# Substitutions in a minibinder against a bS18 acetyltransferase

The starting design is an 89-residue minibinder that lays its first helix and first strand against the [ribosomal protein bS18]-alanine N-acetyltransferase from Myxococcota. All structures and effects described here are computed predictions, untested by experiment.

Target sequence: MQIRAAADSDLATLLALDAACFATPWSPLAWRDELASSDHANALMTVDTEVVAFACAPMLFERCELRRIGVHPTHRGHGLARDLLDHVMERAREFGCERIELEVAASNVAALALYRRAGFVEVGRRPNYYRSPPDDAVLLDRTLREKCR

Starting binder: DEEAVDDFRRILRYDLRRRERRGDGFFTEVEEEERFRRRRDGRELDLILRYRIRDGVVTAIYSYPRGDERRELVLILPYDEAKAWSRRR

In silico complex, binder last:
């Protein structure tokens, strides 16, 4: 299992993974925008030469946002999302970020469990935020700090 | 103040992209306040962007410290023009 930074040359791979993971994938233009910025912790995960997971995580100053994270359906349930999230948090910490934040659908029980185990805490909610399907957004964040002990 | 304008662009670009990745567009009304902390020359700068989108127009007020005071920069542009402005280098 190998995790690396995503680059402009990974556009086609990201488009394919996004479409495999999400009902409404981002457009090629949207992905180009996220890859063109120099300040991100966007990442890809490979298992046995197959790219199976991705993350989009822009950074600005001392904040990182996890905008999207996905594991190919055929590789879910093996802790890969947590491994990728830990990589993103490490990159954000190295960049100088003090916090990582995200928004997640209130009905996404699996994602909420993942983030809570990873030390994220709820800091707010936006009622009726998502439309397809209708759902609240739960706002989570986590302090990033150097390894203790 | 070229650095303040650059920071304003970077913050607005960051926020508008976040909205678009959520599926929001220029007709989605919003009023938000975003706070960033930037370390520079051993100092911690408290950077604040307040913005509203209404009737396809972005109104953004960027507040930042300069010396012992806070200054503001204001942008009022149609959404697509605000986006383009935020992407300038």
């Amino acid at each position: 299992m190998q995790i690396r930074a995503a680059a402009d040359s990974d556009l086609a791979t990201l488009l394919a993974l996004d479409a495999a993971c999400f009902a409404t994938p981002w457009s090629p233009l949207a992905w180009r925008d996220e890859l063109a910025s120099s300040d991100h912790a966007n990442a890809l995960m490979t298992v046995d030469t197959e790219v199976v997971a991705f993350a989009c995580a822009p950074m600005l100053f001392e904040r990182c946002e996890l905008r999207r994270i996905g594991v190919h359906p055929t590789h879910r349930g093996h802790g890969l999302a947590r491994d990728l999230l830990d990589h993103v948090m490490e990159r954000a910490r190295e960049f100088g970020c003090e916090r990582i934040e995200l928004e997640v659908a209130a009905s996404n029980v699996a994602a909420l469990a993942l983030y809570r185990r990873a030390g994220f805490v709820e800091v707010g909610r936006r009622p009726n935020y998502y439309r397809s399907p209708p759902d609240d957004a739960v706002l989570l964040d986590r302090t990033l700090r150097e390894k203790c002990r | 103040d070229e650095e303040a304008v650059d920071d304003f662009r970077r913050i607005l670009r960051y926020d508008l992209r976040r909205r678009e990745r959520r599926g929001d567009g220029f007709f989605t009304e919003v009023e938000e306040e975003e706070r960033f902390r930037r370390r520079r020359d051993g100092r911690e700068l408290d950077l604040i962007l307040r913005y509203r989108i209404r009737d396809g127009v972005v109104t953004a007020i960027y507040s930042y410290p300069r010396g012992d005071e806070r200054r503001e920069l204001v942008l009022i542009l149609p959404y697509d023009e605000a986006k383009a402005w935020s992407r300038r280098r």

Binder residues D7, R10, I11, F36, R38 and L47 gather around target F61, and several also touch the adjacent L60. Along the binder's first helix, Y14 rests on target P58 and L60, R21 pairs with target D33 and E34, and R22 reaches target E103 and Y129. On the first strand, binder E32 and E34 form salt bridges with target R126 and R63, respectively.

Each round makes substitutions in the reference, the best binder so far, and is judged against it.

## Round 1: R87A

This substitution is predicted to be neutral, so the start remains the reference. Alanine removes a salt bridge from the binder's second helix to target D33. Binder R17 gains a bridge to the same aspartate, which may compensate.

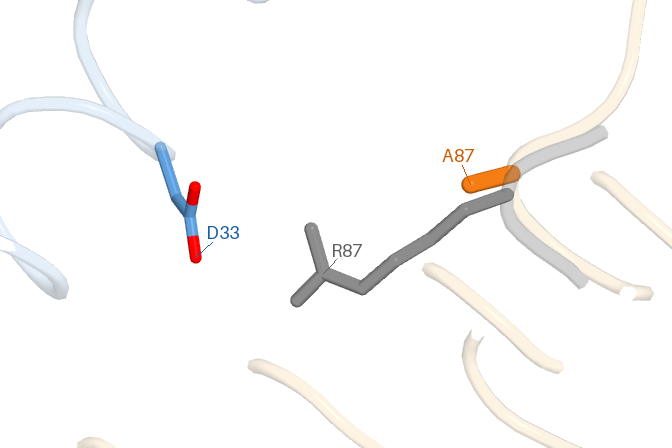
R87A beside target D33, with the old side chain gray, the new one orange and the target blue. These views use one predicted model apiece and draw its polar contacts as dashes; the discussion ignores those that don't recur across predictions.

## Round 2: R10E/E34G/R87Q

Predicted affinity is lower, and the set is dropped. Binder positions 10, 34 and 87 lose salt bridges to target D39, R63 and D33, respectively, and the new glutamate only grazes target L60 and F61. Glycine may also loosen the strand, but the individual effects cannot be separated.

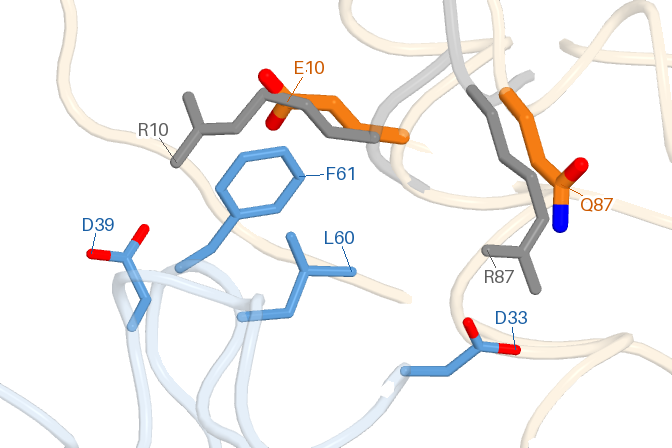
R10E and R87Q with target D33, D39, L60 and F61.

## Round 3: L47E

L47E is predicted to be strongly deleterious and is discarded. Leucine on the binder's second strand lies against target F61, whereas glutamate hardly reaches it. The likely cost is trading a nonpolar contact for a charge beside an aromatic ring.

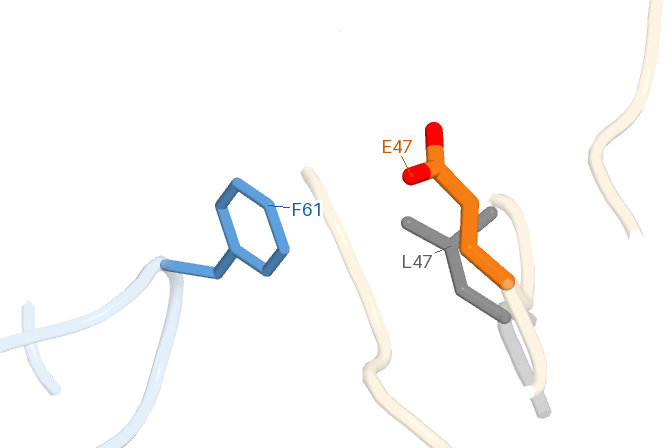
L47E next to target F61.

## Round 4: D24H

Here predicted affinity is higher, and this variant becomes the reference. Aspartate in this binder loop only brushes target Y129, while histidine settles its ring against it. Binder R22 also exchanges its hydrogen bond to that tyrosine for a salt bridge with target E65 and packing against target E103. Either change could contribute.

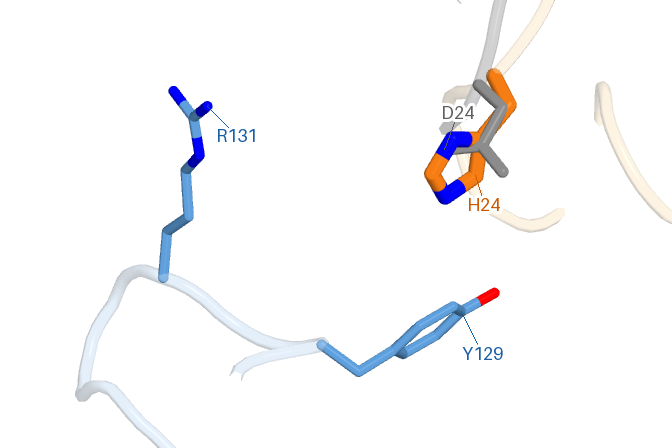
D24H with target Y129 and R131.

## Round 5: Y14W/H24D/Y62F

The combination is predicted to be beneficial and becomes the reference, returning position 24 to aspartate. Tryptophan keeps the tyrosine's contacts with target P58, L60 and R67 and spreads onto M59, C64 and E65. Binder position 24 gives up its packing on target Y129, and position 62, on the third strand, has no lasting target contact before or after. The larger ring is a plausible source of the gain, although it is not tested alone.

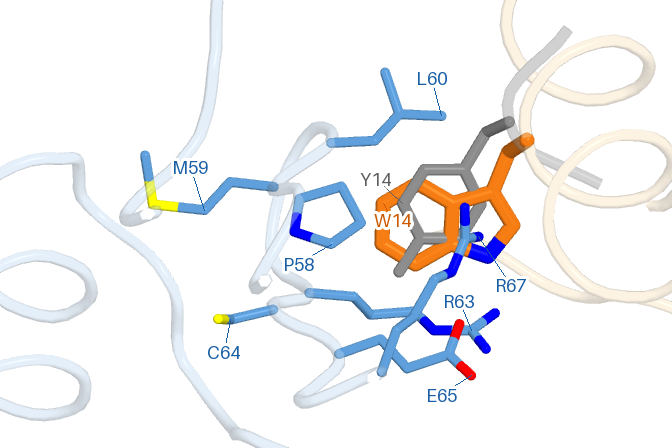
Y14W among target P58, M59, L60, C64, E65 and R67.

## Round 6: D7G/R10E/R18M

Predicted affinity is much lower, so none of these is kept. In the reference, binder D7 and R10 touch target F61, R10 pairs with target D39, and binder R18 lies against target E65 and R67. The variant cannot be placed reliably, leaving no new contacts to interpret. A helix weakened by glycine and a reversed charge are possible causes.

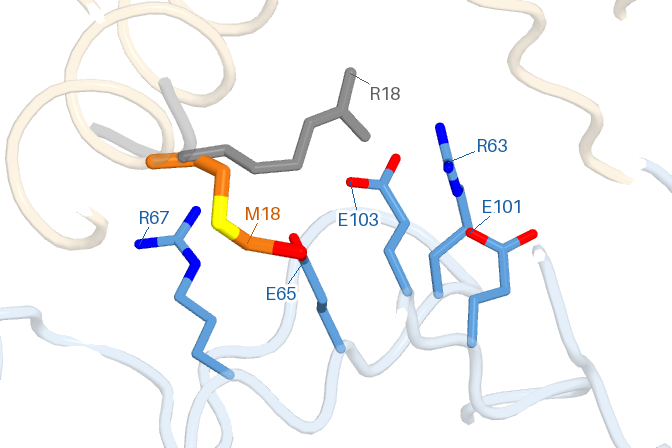
R18M with target R63, E65, R67, E101 and E103.

## Round 7: W14F

The change is predicted to be neutral, and tryptophan stays. Phenylalanine loses target C64 but still covers P58, M59, L60 and E65, while binder I11 regains target L60 and binder R18 pairs with target E65. A smaller aromatic ring appears sufficient.

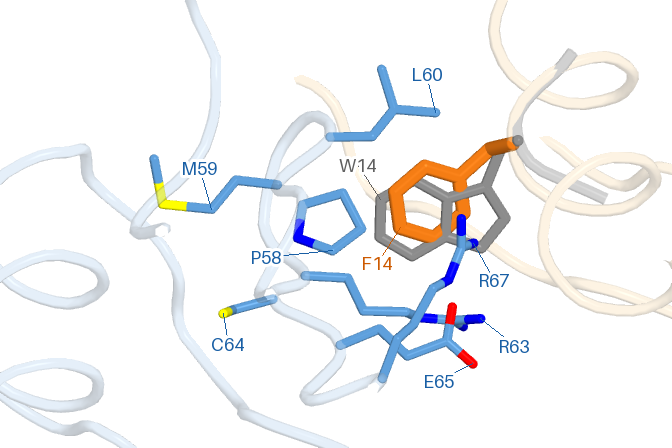
W14F against target P58, M59, L60, C64 and E65.

## Round 8: R17V

Predicted affinity is essentially unchanged, so the reference stands. Arginine at this helix position leans on target D33, and valine touches both D33 and E34. Binder R13 gains hydrogen bonds to target D33 and S37 as binder R21 loses one to target W26, shifts that may cancel out.

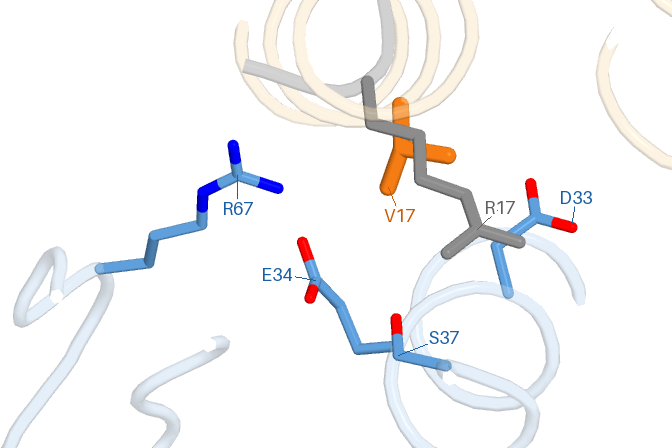
R17V near target D33, E34, S37 and R67.

## Round 9: W14F/R17D/I53V

Together these are predicted to be neutral and are not carried forward. Phenylalanine again preserves most of the tryptophan's packing, and binder position 53, on the second strand, stays off the interface. Aspartate brings a like charge near target E34, and binder R21 loses its bridge to target D33. The contacts do not explain why this is tolerated.

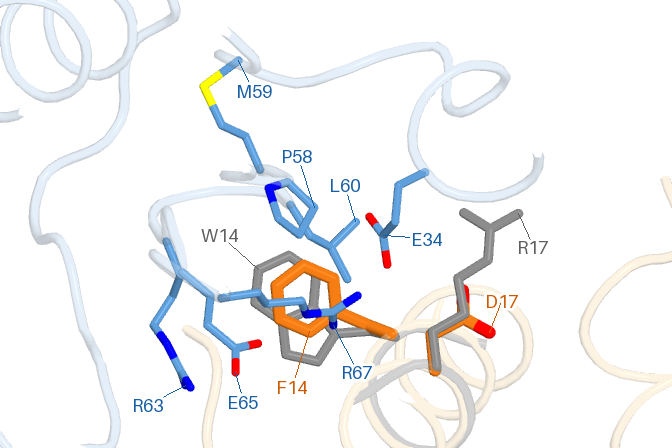
W14F and R17D with target E34, P58, M59, L60, E65 and R67.

## Round 10: R22L

Leucine leaves predicted affinity about level and is not adopted. It still rests against target Y129 but cannot reproduce the arginine's hydrogen bond to it or the salt bridge with target E103. Those polar links may add little, as often happens when water competes for the same groups.

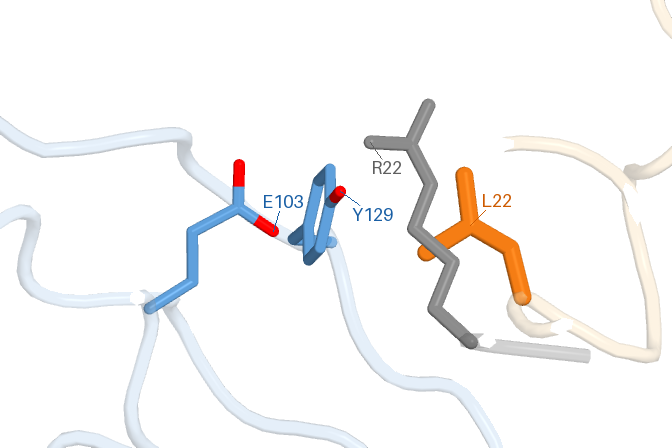
R22L beside target E103 and Y129.

## Round 11: R17K

This substitution is predicted to be neutral, and the reference is retained. Lysine forms salt bridges with target D33 and E34, where arginine simply touched D33. The cost of desolvating and ordering a flexible side chain may offset the attraction.

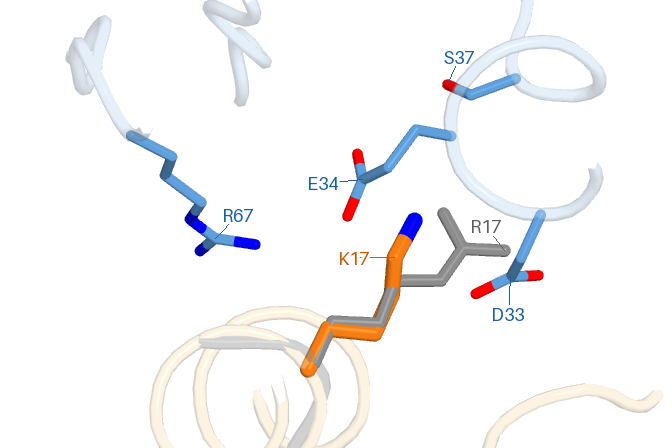
R17K with target D33, E34, S37 and R67.

## Round 12: R22K

Predicted affinity hardly moves, so arginine stays. Like leucine, lysine keeps contact with target Y129 while losing the hydrogen bond and the bridge to target E103. Both results suggest that packing on the tyrosine is enough here.

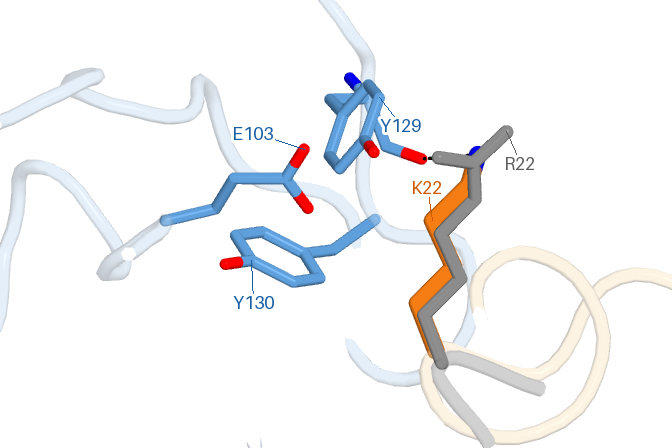
R22K near target E103, Y129 and Y130.

## Round 13: R39N

R39N is predicted to be neutral and is left behind. Arginine on the binder's first strand pairs with target E98, whereas the shorter, uncharged asparagine finds no stable partner. That bridge seems dispensable.

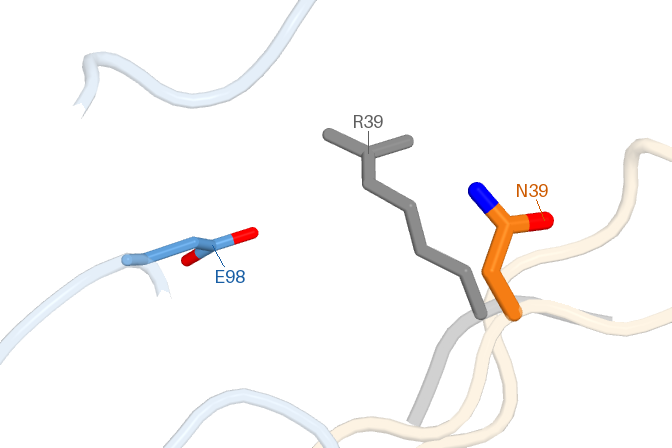
R39N alongside target E98.

## Round 14: I11K

The predicted effect is strongly deleterious, and isoleucine stays. Lysine touches target L60 instead of F61, and the bridge between binder E34 and target R63 disappears, as does binder R21's hydrogen bond to target W26. A charge in this nonpolar cluster probably disturbs how both helix and strand sit.

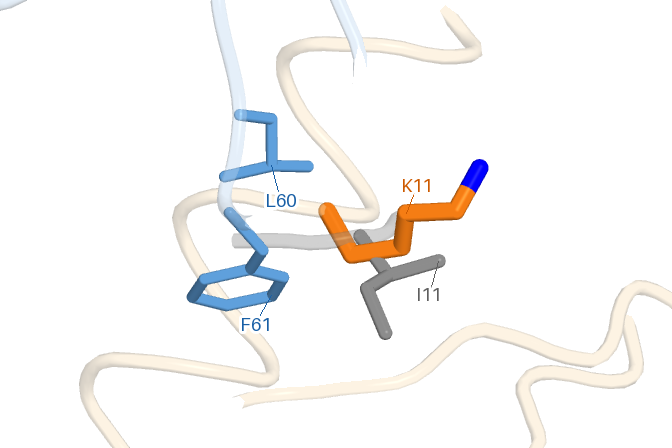
I11K with target L60 and F61.

## Round 15: R17S

Serine is predicted to be beneficial, giving a new reference. It replaces the arginine's contact on target D33 with a hydrogen bond to target R67. Binder R13 takes over D33 through a salt bridge and a hydrogen bond, and binder W14 extends onto target R63. Valine, aspartate and lysine do not make the bond to R67, so a small hydroxyl side chain may be what suits this spot.

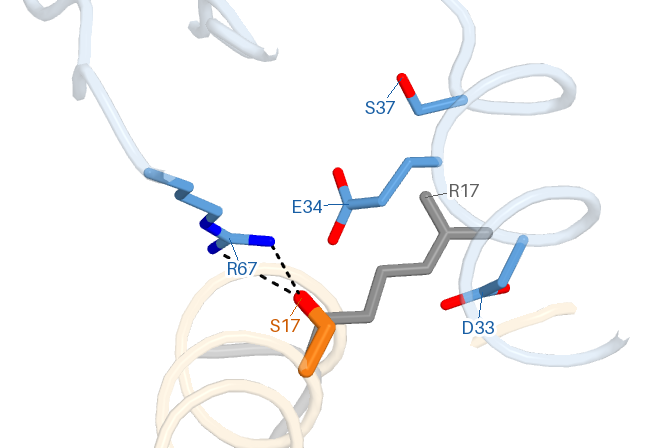
R17S among target D33, E34, S37 and R67.

## Round 16: R38L

Predicted affinity is about the same, and the reference holds. Leucine lies on target F61 as arginine does, suggesting that this strand position mainly supplies packing surface. Binder R22 and R37 lose bridges to target E103 and E98, respectively, with no evident net cost.

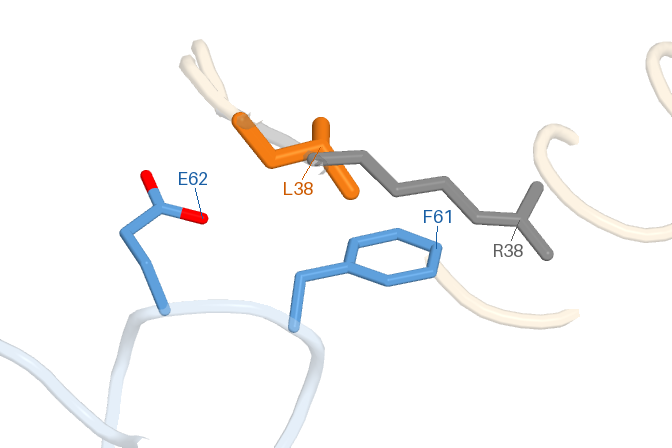
R38L beside target F61 and E62.

## The resulting design: Y14W/R17S/Y62F

The best design overall comes from round 15, and its predicted affinity is much higher than that of the start.

Final binder: DEEAVDDFRRILRWDLSRRERRGDGFFTEVEEEERFRRRRDGRELDLILRYRIRDGVVTAIFSYPRGDERRELVLILPYDEAKAWSRRR

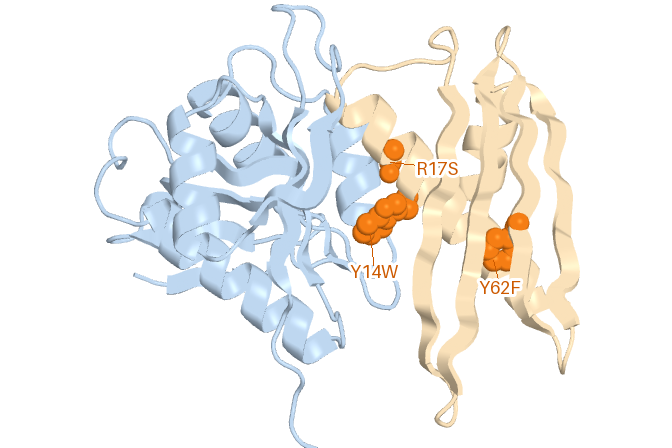
The whole final complex, with the target pale blue, the binder pale orange and the Y14W/R17S/Y62F side chains as orange spheres.

## What this target wants from a binder

The predictions favor nonpolar side chains around target F61, particularly at binder I11 and L47, with the unvaried F36 packing alongside. They also favor an aromatic ring at binder position 14, where tryptophan and phenylalanine fare alike over target P58, M59 and L60. At binder position 17, serine within reach of target R67 does best among the residues tried.

Salt bridges from binder positions 22, 39 and 87 appear individually expendable. Binder R21 and E32 hold their charge pairs in the final model, but their importance is untested.

The predictions argue against lysine at binder position 11 and glutamate at 47, and by inference against other charges there. They also disfavor combinations that reverse the charge of binder R10 while putting glycine into the contacting helix or strand, although no single substitution in those sets can be blamed.